Target, a TRAM domain-containing protein from an Armatimonadota bacterium (possibly a single domain of it): MSYTTLNYSKGDEIDVKIDRPGLGMDEGIAHLDDNTMVVVVGAGDRVGETVHAVITGRLQTSLGDSFMASLKP

Starting antibody Fv: VH: QVQLQQSGAELVRPGTSVKVSCKASGYTDTYLIIEWIKQRPGQGLEWIGVIRSSKNKTNYNEKFRVKATLTADKSSSTAYMQLSSLTSDDSAVYFCARGSSEYWGQGTLVTVSA VL: DIVMTQAAPSVPVTPGESVSISCRSSKSTYNPEFGDSVFWFLQRPGQSPQVLIYRVSILESGVPDRFSGSGSGTAFTLRISRVEAEDVGVYYCMQISKGLKTFGSGTRLEIK

Co-folded model of the target and the binder:
Amino acid sequence: MSYTTLNYSKGDEIDVKIDRPGLGMDEGIAHLDDNTMVVVVGAGDRVGETVHAVITGRLQTSLGDSFMASLKP
Amino acid sequence: QVQLQQSGAELVRPGTSVKVSCKASGYTDTYLIIEWIKQRPGQGLEWIGVIRSSKNKTNYNEKFRVKATLTADKSSSTAYMQLSSLTSDDSAVYFCARGSSEYWGQGTLVTVSA
Amino acid sequence: DIVMTQAAPSVPVTPGESVSISCRSSKSTYNPEFGDSVFWFLQRPGQSPQVLIYRVSILESGVPDRFSGSGSGTAFTLRISRVEAEDVGVYYCMQISKGLKTFGSGTRLEIK
């Protein structure tokens, strides 16, 4: 946490590699350079791919802050 | 933009089978993670299951595991749901939805009538 | 395995008023890694459902900010301030657990 900076806002575009599927088959899990988790909606079939996505919000959990994003076609 | 176009209404007899299609189109290559949802007249939504066409991988609501069979054809960007051993309880509108459930098809009415 | 219950099958409202729609799960929906994966949908008369809210509180693009979501664990709420005629329809909660999705029973919003 000490090196994590949550500099992203809703609407920001990112390029991230999908590391694994999420809770739903339609979600993919990625990580930013600072290891912040991003849940990418629409990227469930893209494991191993780098995708372009748009931040849609923040997700706060007991394990830390994360982002939601949508796959940009 | 992503669009889901479903096959037309079906009038079928009890004990038979029906196959509903959901064709995806958009500005990119077909992204075929397609979910299926049942809605009986005047009733709520029931999730049937999901298919990932690239690997024909499915996950079903256990209630529908025997009733419904999900398949897909990546080359035609089309997902299918087959309903077997039809009864009047299967009369419903069936929706397909893509990805994060932000794109829904128009629904297919299935009527099971003697 | 998780049942989502919306105790009110319908809620009457006067245009311009605020309304809250409740959804309860039979088990906690909380996941330490992902939080509560509860979503809200609207189905207007004669239309397909549309997503309003992702993961408890994140609005879908184009959804007015008079819609908001809250809750955790087993109790979730959709709030609509300054209800408009276009808000008429049936509201469904939904949860994701282990790749399976379960819709709530639905709450019909009606204009008095």

The target site combined a loop spanning Gly22 to Asp26, charged residues including Arg20, Glu27, Asp45 and Glu49, and a stretch from Thr56 to Leu63 near Met68. Antibody residues carry the prefix H: (heavy) or L: (light) and are numbered sequentially along each chain; unprefixed residues are the target's. All structures and binding effects were computed, not measured, and may be mistaken.

The starting Fv was the first baseline, or best design so far. It could not be placed reliably on the target, so its contacts were unknown.

## Variant 1

H:N59G + L:R55I removed an amide from CDR-H2 and a positive charge from CDR-L2. The variant was a poorer predicted binder, and its placement remained too uncertain to say why.

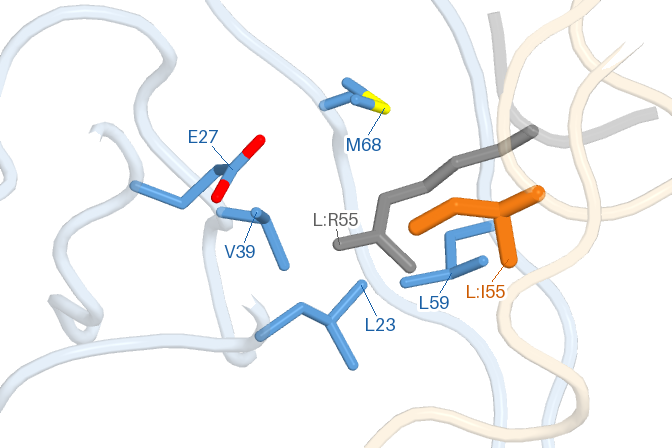
L:R55I near Glu27, Leu59 and Met68, with the old side chain gray, the new one orange and target residues blue. Dashes in these pictures mark polar contacts in a single prediction; some don't hold up in repeat predictions, and the text doesn't count them.

## Variant 2

H:Y31F + L:R55I took a hydroxyl from CDR-H1 and repeated the CDR-L2 swap. This pair ranked lower. Both variants so far shared L:R55I, but neither isolated it.

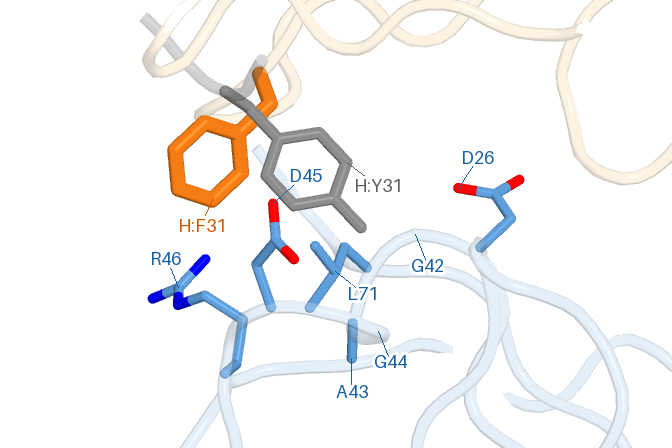
H:Y31F near Asp26, Asp45 and Arg46.

## Variant 3

L:P32G + L:K101R exchanged a rigid CDR-L1 residue for a flexible one, and one basic CDR-L3 residue for another. Together they were expected to hurt, with no dependable contacts to explain it.

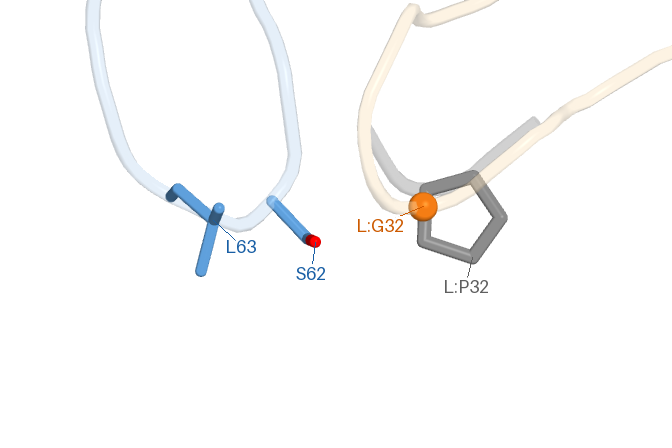
L:P32G beside Ser62 and Leu63.

## Variant 4

L:V38F put an aromatic ring in place of a small, branched CDR-L1 side chain. It ranked lower, and the binding mode stayed unresolved.

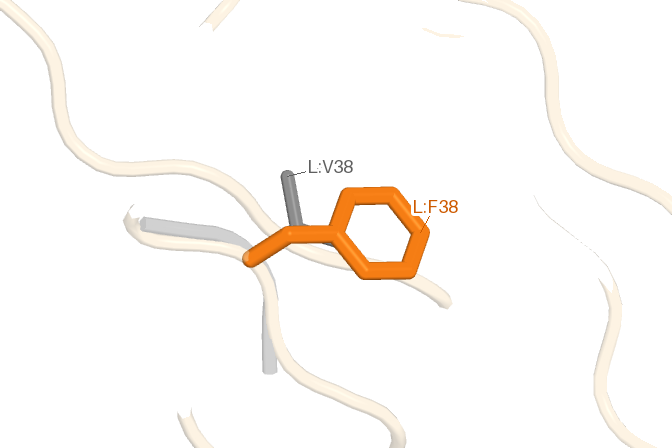
L:V38F, with no target residue close enough to draw.

## Variant 5

H:Y27F + L:F34Y removed a hydroxyl in CDR-H1 and added one in CDR-L1. The result was a poorer predicted binder, again without an interpretable interface. The starting Fv remained the baseline.

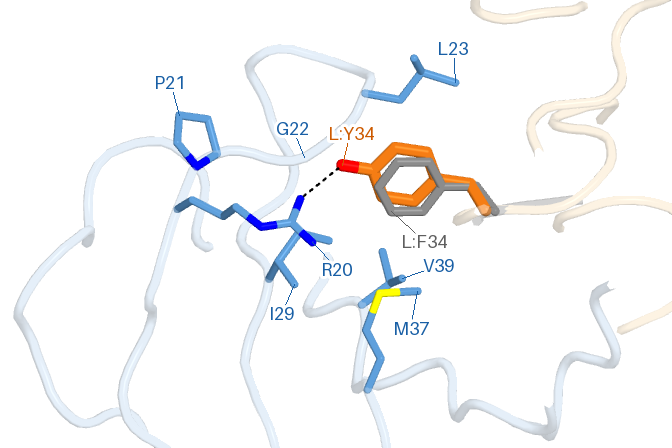
L:F34Y near Arg20, Leu23, Ile29 and Met37.

## Variant 6

H:S54K replaced a CDR-H2 serine with a long, basic side chain. The variant ranked higher and became the baseline. A defined complex emerged, in which H:Lys54 lay against Asp45 and hydrogen-bonded to its backbone. Lysine's reach and charge plausibly suited this acidic region.

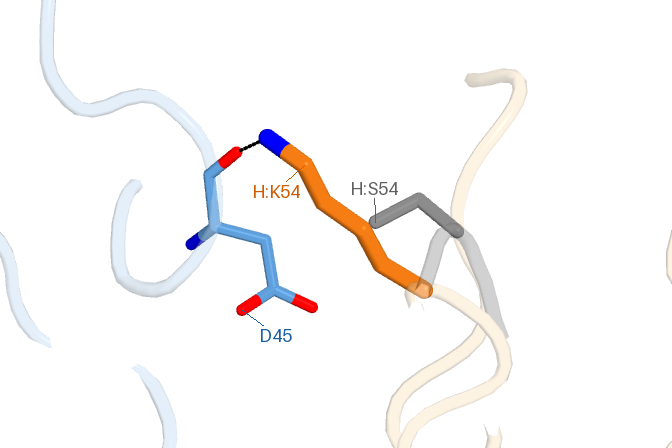
H:S54K beside Asp45.

## Variant 7

H:G99S + L:E33Y altered a CDR-H3 glycine that grazed Met25 and Asp26, and a CDR-L1 glutamate that formed a salt bridge with Arg20 and contacted Met37. The swaps were expected to hurt. The placement became uncertain, perhaps because tyrosine could not supply the charge pairing, though the serine may have contributed.

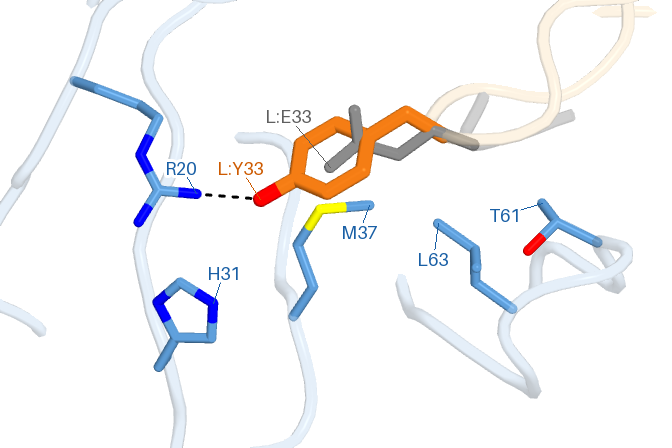
L:E33Y near Arg20, Met37 and Thr61.

## Variant 8

L:P32G + L:I96A trimmed two side chains. L:Pro32 had rested on Leu63, its backbone hydrogen-bonded to Thr61, while L:Ile96 in CDR-L3 had brushed Leu23 and Gly24. The variant ranked lower and had no reliable binding mode. A looser loop and reduced nonpolar surface were both possible causes.

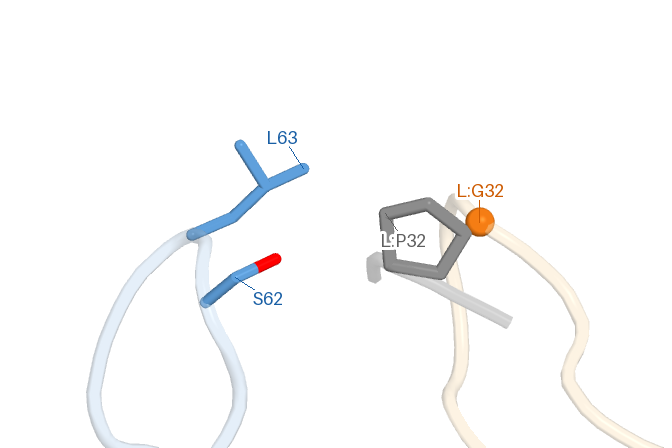
L:P32G beside Ser62 and Leu63, with the variant superimposed on the earlier design's pose.

## Variant 9

H:S100K + L:Y30L replaced a CDR-H3 serine that lightly touched Asp26 and Val41, and a CDR-L1 tyrosine hydrogen-bonded to the Ser62 backbone. This made a poorer predicted binder, which could not be placed with confidence. Leucine lacked the bonding hydroxyl, and lysine may have been too long for its position.

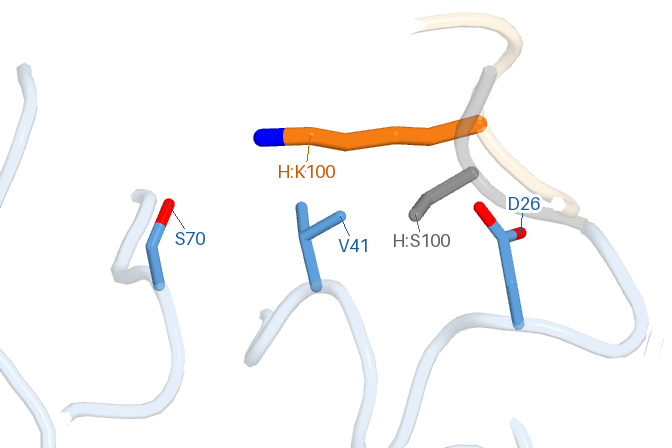
H:S100K near Asp26, Val41 and Ser70.

## Variant 10

H:R52D + H:N59G changed CDR-H2 at two positions. H:Arg52 had made a salt bridge with Asp45 and a hydrogen bond to the Met25 backbone; H:Asn59 had only skimmed Met25. The variant ranked far lower, and the defined complex was lost. Placing a negative charge opposite Asp45 was the likeliest cause, although it was not tested alone.

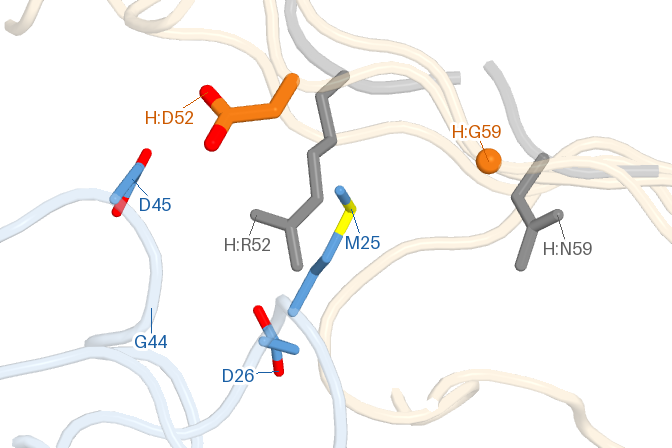
H:R52D + H:N59G near Met25, Asp26, Gly44 and Asp45.

## Variant 11

H:R52K exchanged the same arginine, the partner of Asp45 and Met25, for lysine. Predicted binding was essentially unchanged, and the baseline was kept. Lysine lacked the salt bridge but lay along Met25 and Asp45 and hydrogen-bonded to the Gly44 backbone, while neighbouring residues gained contacts. Beside the aspartate result, this suggested that a long, positive side chain mattered more than its exact bonds.

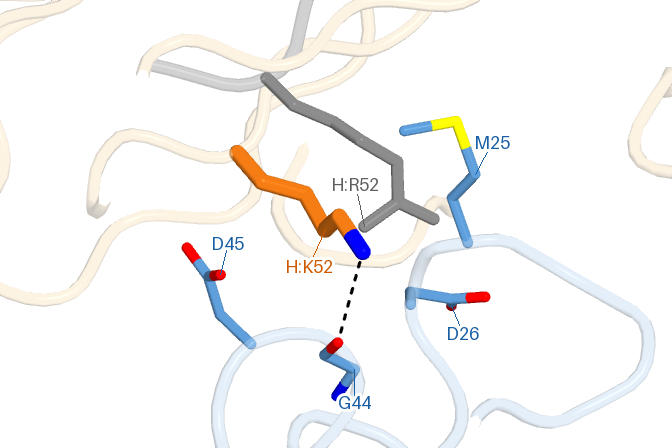
H:R52K near Met25, Gly44 and Asp45.

## Variant 12

L:I58F enlarged a CDR-L2 residue that contacted Gly57 and Met68. The swap was expected to help and was carried forward. The ring kept both partners and also reached Arg58 and Leu59, although L:Arg55 lost touch with Leu59. A broad, flat side chain probably covered this strand surface more fully.

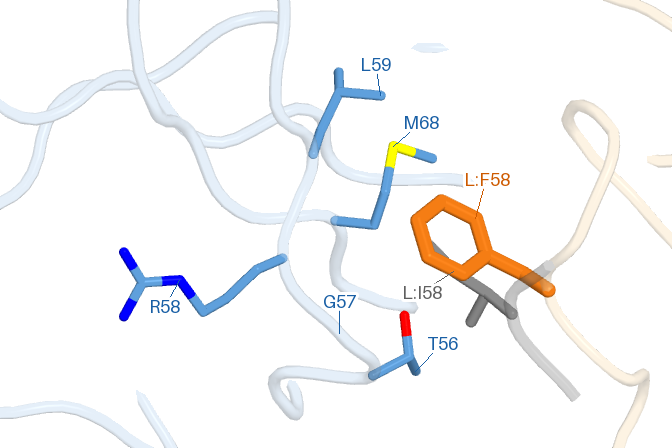
L:I58F near Gly57, Arg58, Leu59 and Met68.

## Variant 13

H:K55S + L:F34E replaced a CDR-H2 lysine with no persistent target contact and a CDR-L1 phenylalanine lying against Leu23, Ile29, Met37 and Val39. The variant was a better predicted binder and became the baseline. L:Glu34 kept those contacts except Val39, reached Gly22, and added a salt bridge with Arg20 and a hydrogen bond to the Leu23 backbone. These polar bonds, suited to an Arg20 bordering nonpolar residues, may have outweighed the like charge of nearby Glu27. H:Ser55 stayed off the target, but an indirect effect could not be excluded.

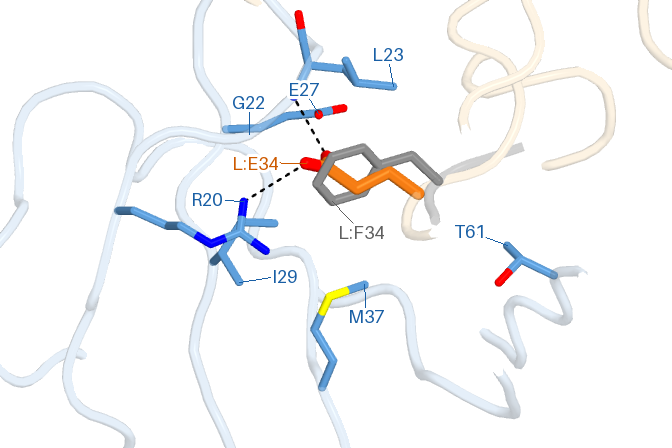
L:F34E near Arg20, Leu23, Glu27 and Ile29.

## Variant 14

L:S37V + L:L100T changed a CDR-L1 serine at the fringe of Leu23 and Gly24, and a CDR-L3 leucine without a lasting contact. The pair ranked higher and was retained. L:Val37 settled against Leu23, L:Thr100 grazed Met25, and L:Ile96 gained contact with Met25, while L:Glu34 left Ile29. Closer nonpolar contact with this target loop was a plausible reason, though neither swap was isolated.

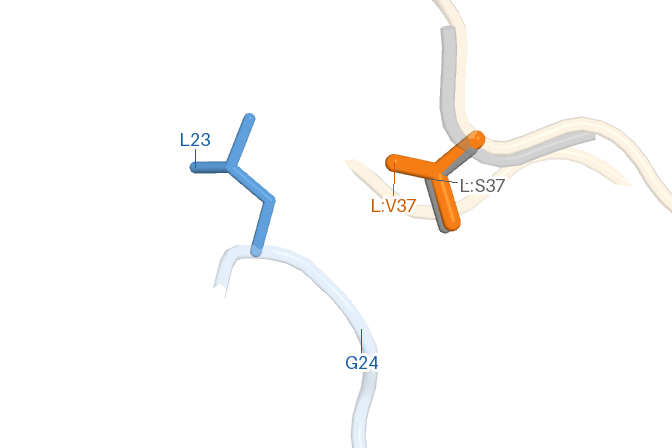
L:S37V beside Leu23 and Gly24.

## Variant 15

H:T28D + L:T29M replaced threonines in CDR-H1 and CDR-L1, neither in steady contact with the target. The swaps were expected to help, and both entered the baseline. The new residues also stayed clear of the target. L:Glu34 regained Ile29, but the contacts did little to explain the improvement.

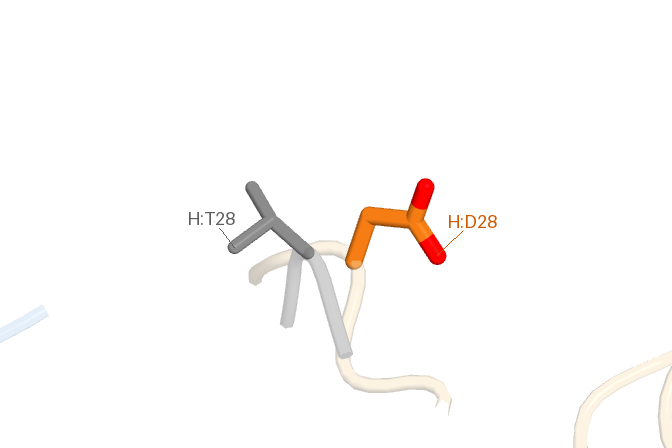
H:T28D, with no target residue within drawing range.

## Variant 16

L:G35L added a bulky side chain to a CDR-L1 glycine that lightly touched Leu23 and Thr61. The variant was a much poorer predicted binder. Leucine reached Leu59, but L:Pro32 lost its backbone hydrogen bonds to Thr61 and Leu63 and its nonpolar contact with Leu63. Glycine probably permitted the loop shape that held those bonds in place.

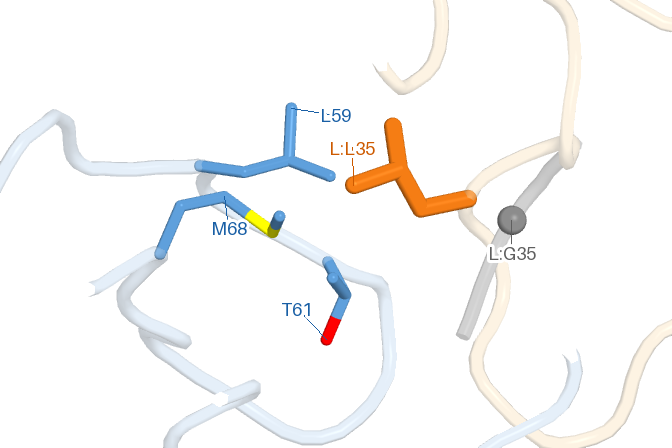
L:G35L near Leu59, Thr61 and Met68.

## Variant 17

H:I33A + L:P32I altered a CDR-H1 isoleucine resting on Asp26 and Asp45, and the proline that engaged Thr61 and Leu63. It ranked far lower. Alanine fell short of the target, and the H:Asp29 salt bridge with Arg46 and the H:Tyr31 hydrogen bond to Glu49 disappeared. L:Ile32 still met Thr61 and Leu63 but lost the backbone-to-backbone bond with Leu63. Both loops appeared to suffer despite some new contacts elsewhere, so neither swap could be blamed alone.

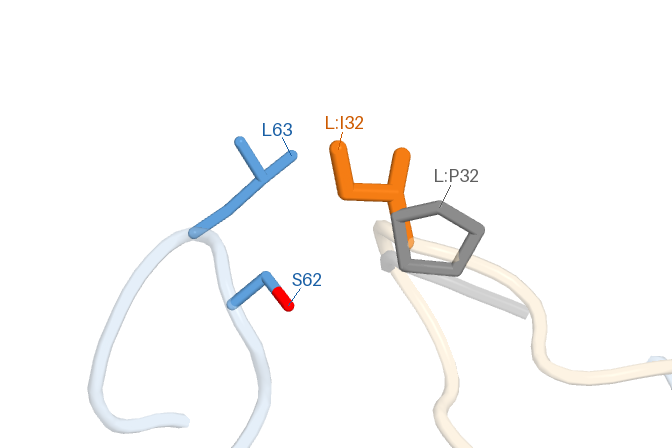
L:P32I beside Ser62 and Leu63.

## Final design

The best design was variant 15, carrying H:T28D + H:S54K + H:K55S + L:T29M + L:F34E + L:S37V + L:I58F + L:L100T. It was a far better predicted binder than the start, with a confidently modelled interface.

Final sequence: VH: QVQLQQSGAELVRPGTSVKVSCKASGYDDTYLIIEWIKQRPGQGLEWIGVIRSKSNKTNYNEKFRVKATLTADKSSSTAYMQLSSLTSDDSAVYFCARGSSEYWGQGTLVTVSA VL: DIVMTQAAPSVPVTPGESVSISCRSSKSMYNPEEGDVVFWFLQRPGQSPQVLIYRVSFLESGVPDRFSGSGSGTAFTLRISRVEAEDVGVYYCMQISKGTKTFGSGTRLEIK

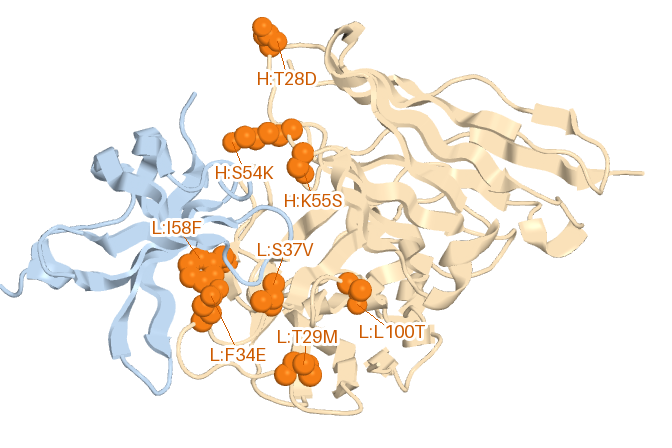
The final complex, with the target pale blue, the binder pale orange and side chains that differ from the start as orange spheres.

## What the predictions favored

The predictions favored matching each charged patch separately. Around Asp45 and Glu49, that meant long, basic side chains: arginine or lysine at H:52, and H:Lys54, which formed a salt bridge with Glu49 in the final model. Nearby, H:Asp29 paired with Arg46 and H:Tyr31 bonded to Glu49. On the light chain, L:Glu33 and L:Glu34 engaged Arg20, and L:Arg55 paired with Glu27.

Nonpolar surface was favored against Leu23 and Met25, supplied by L:Val37, L:Ile96 and H:Val50. An aromatic ring at L:58 suited Gly57 to Leu59 and Met68, alongside the framework residue L:Tyr54. The Thr61 to Leu63 segment was held largely through hydrogen bonds involving backbone atoms, with L:Tyr30 and L:Pro32 as partners and L:Gly35 apparently preserving the loop's shape.

The clearest change to avoid was bulk at L:35. On evidence from paired swaps only, the predictions also disfavored an acid at H:52, shortening H:Ile33, and replacing L:Pro32, L:Glu33 or L:Arg55.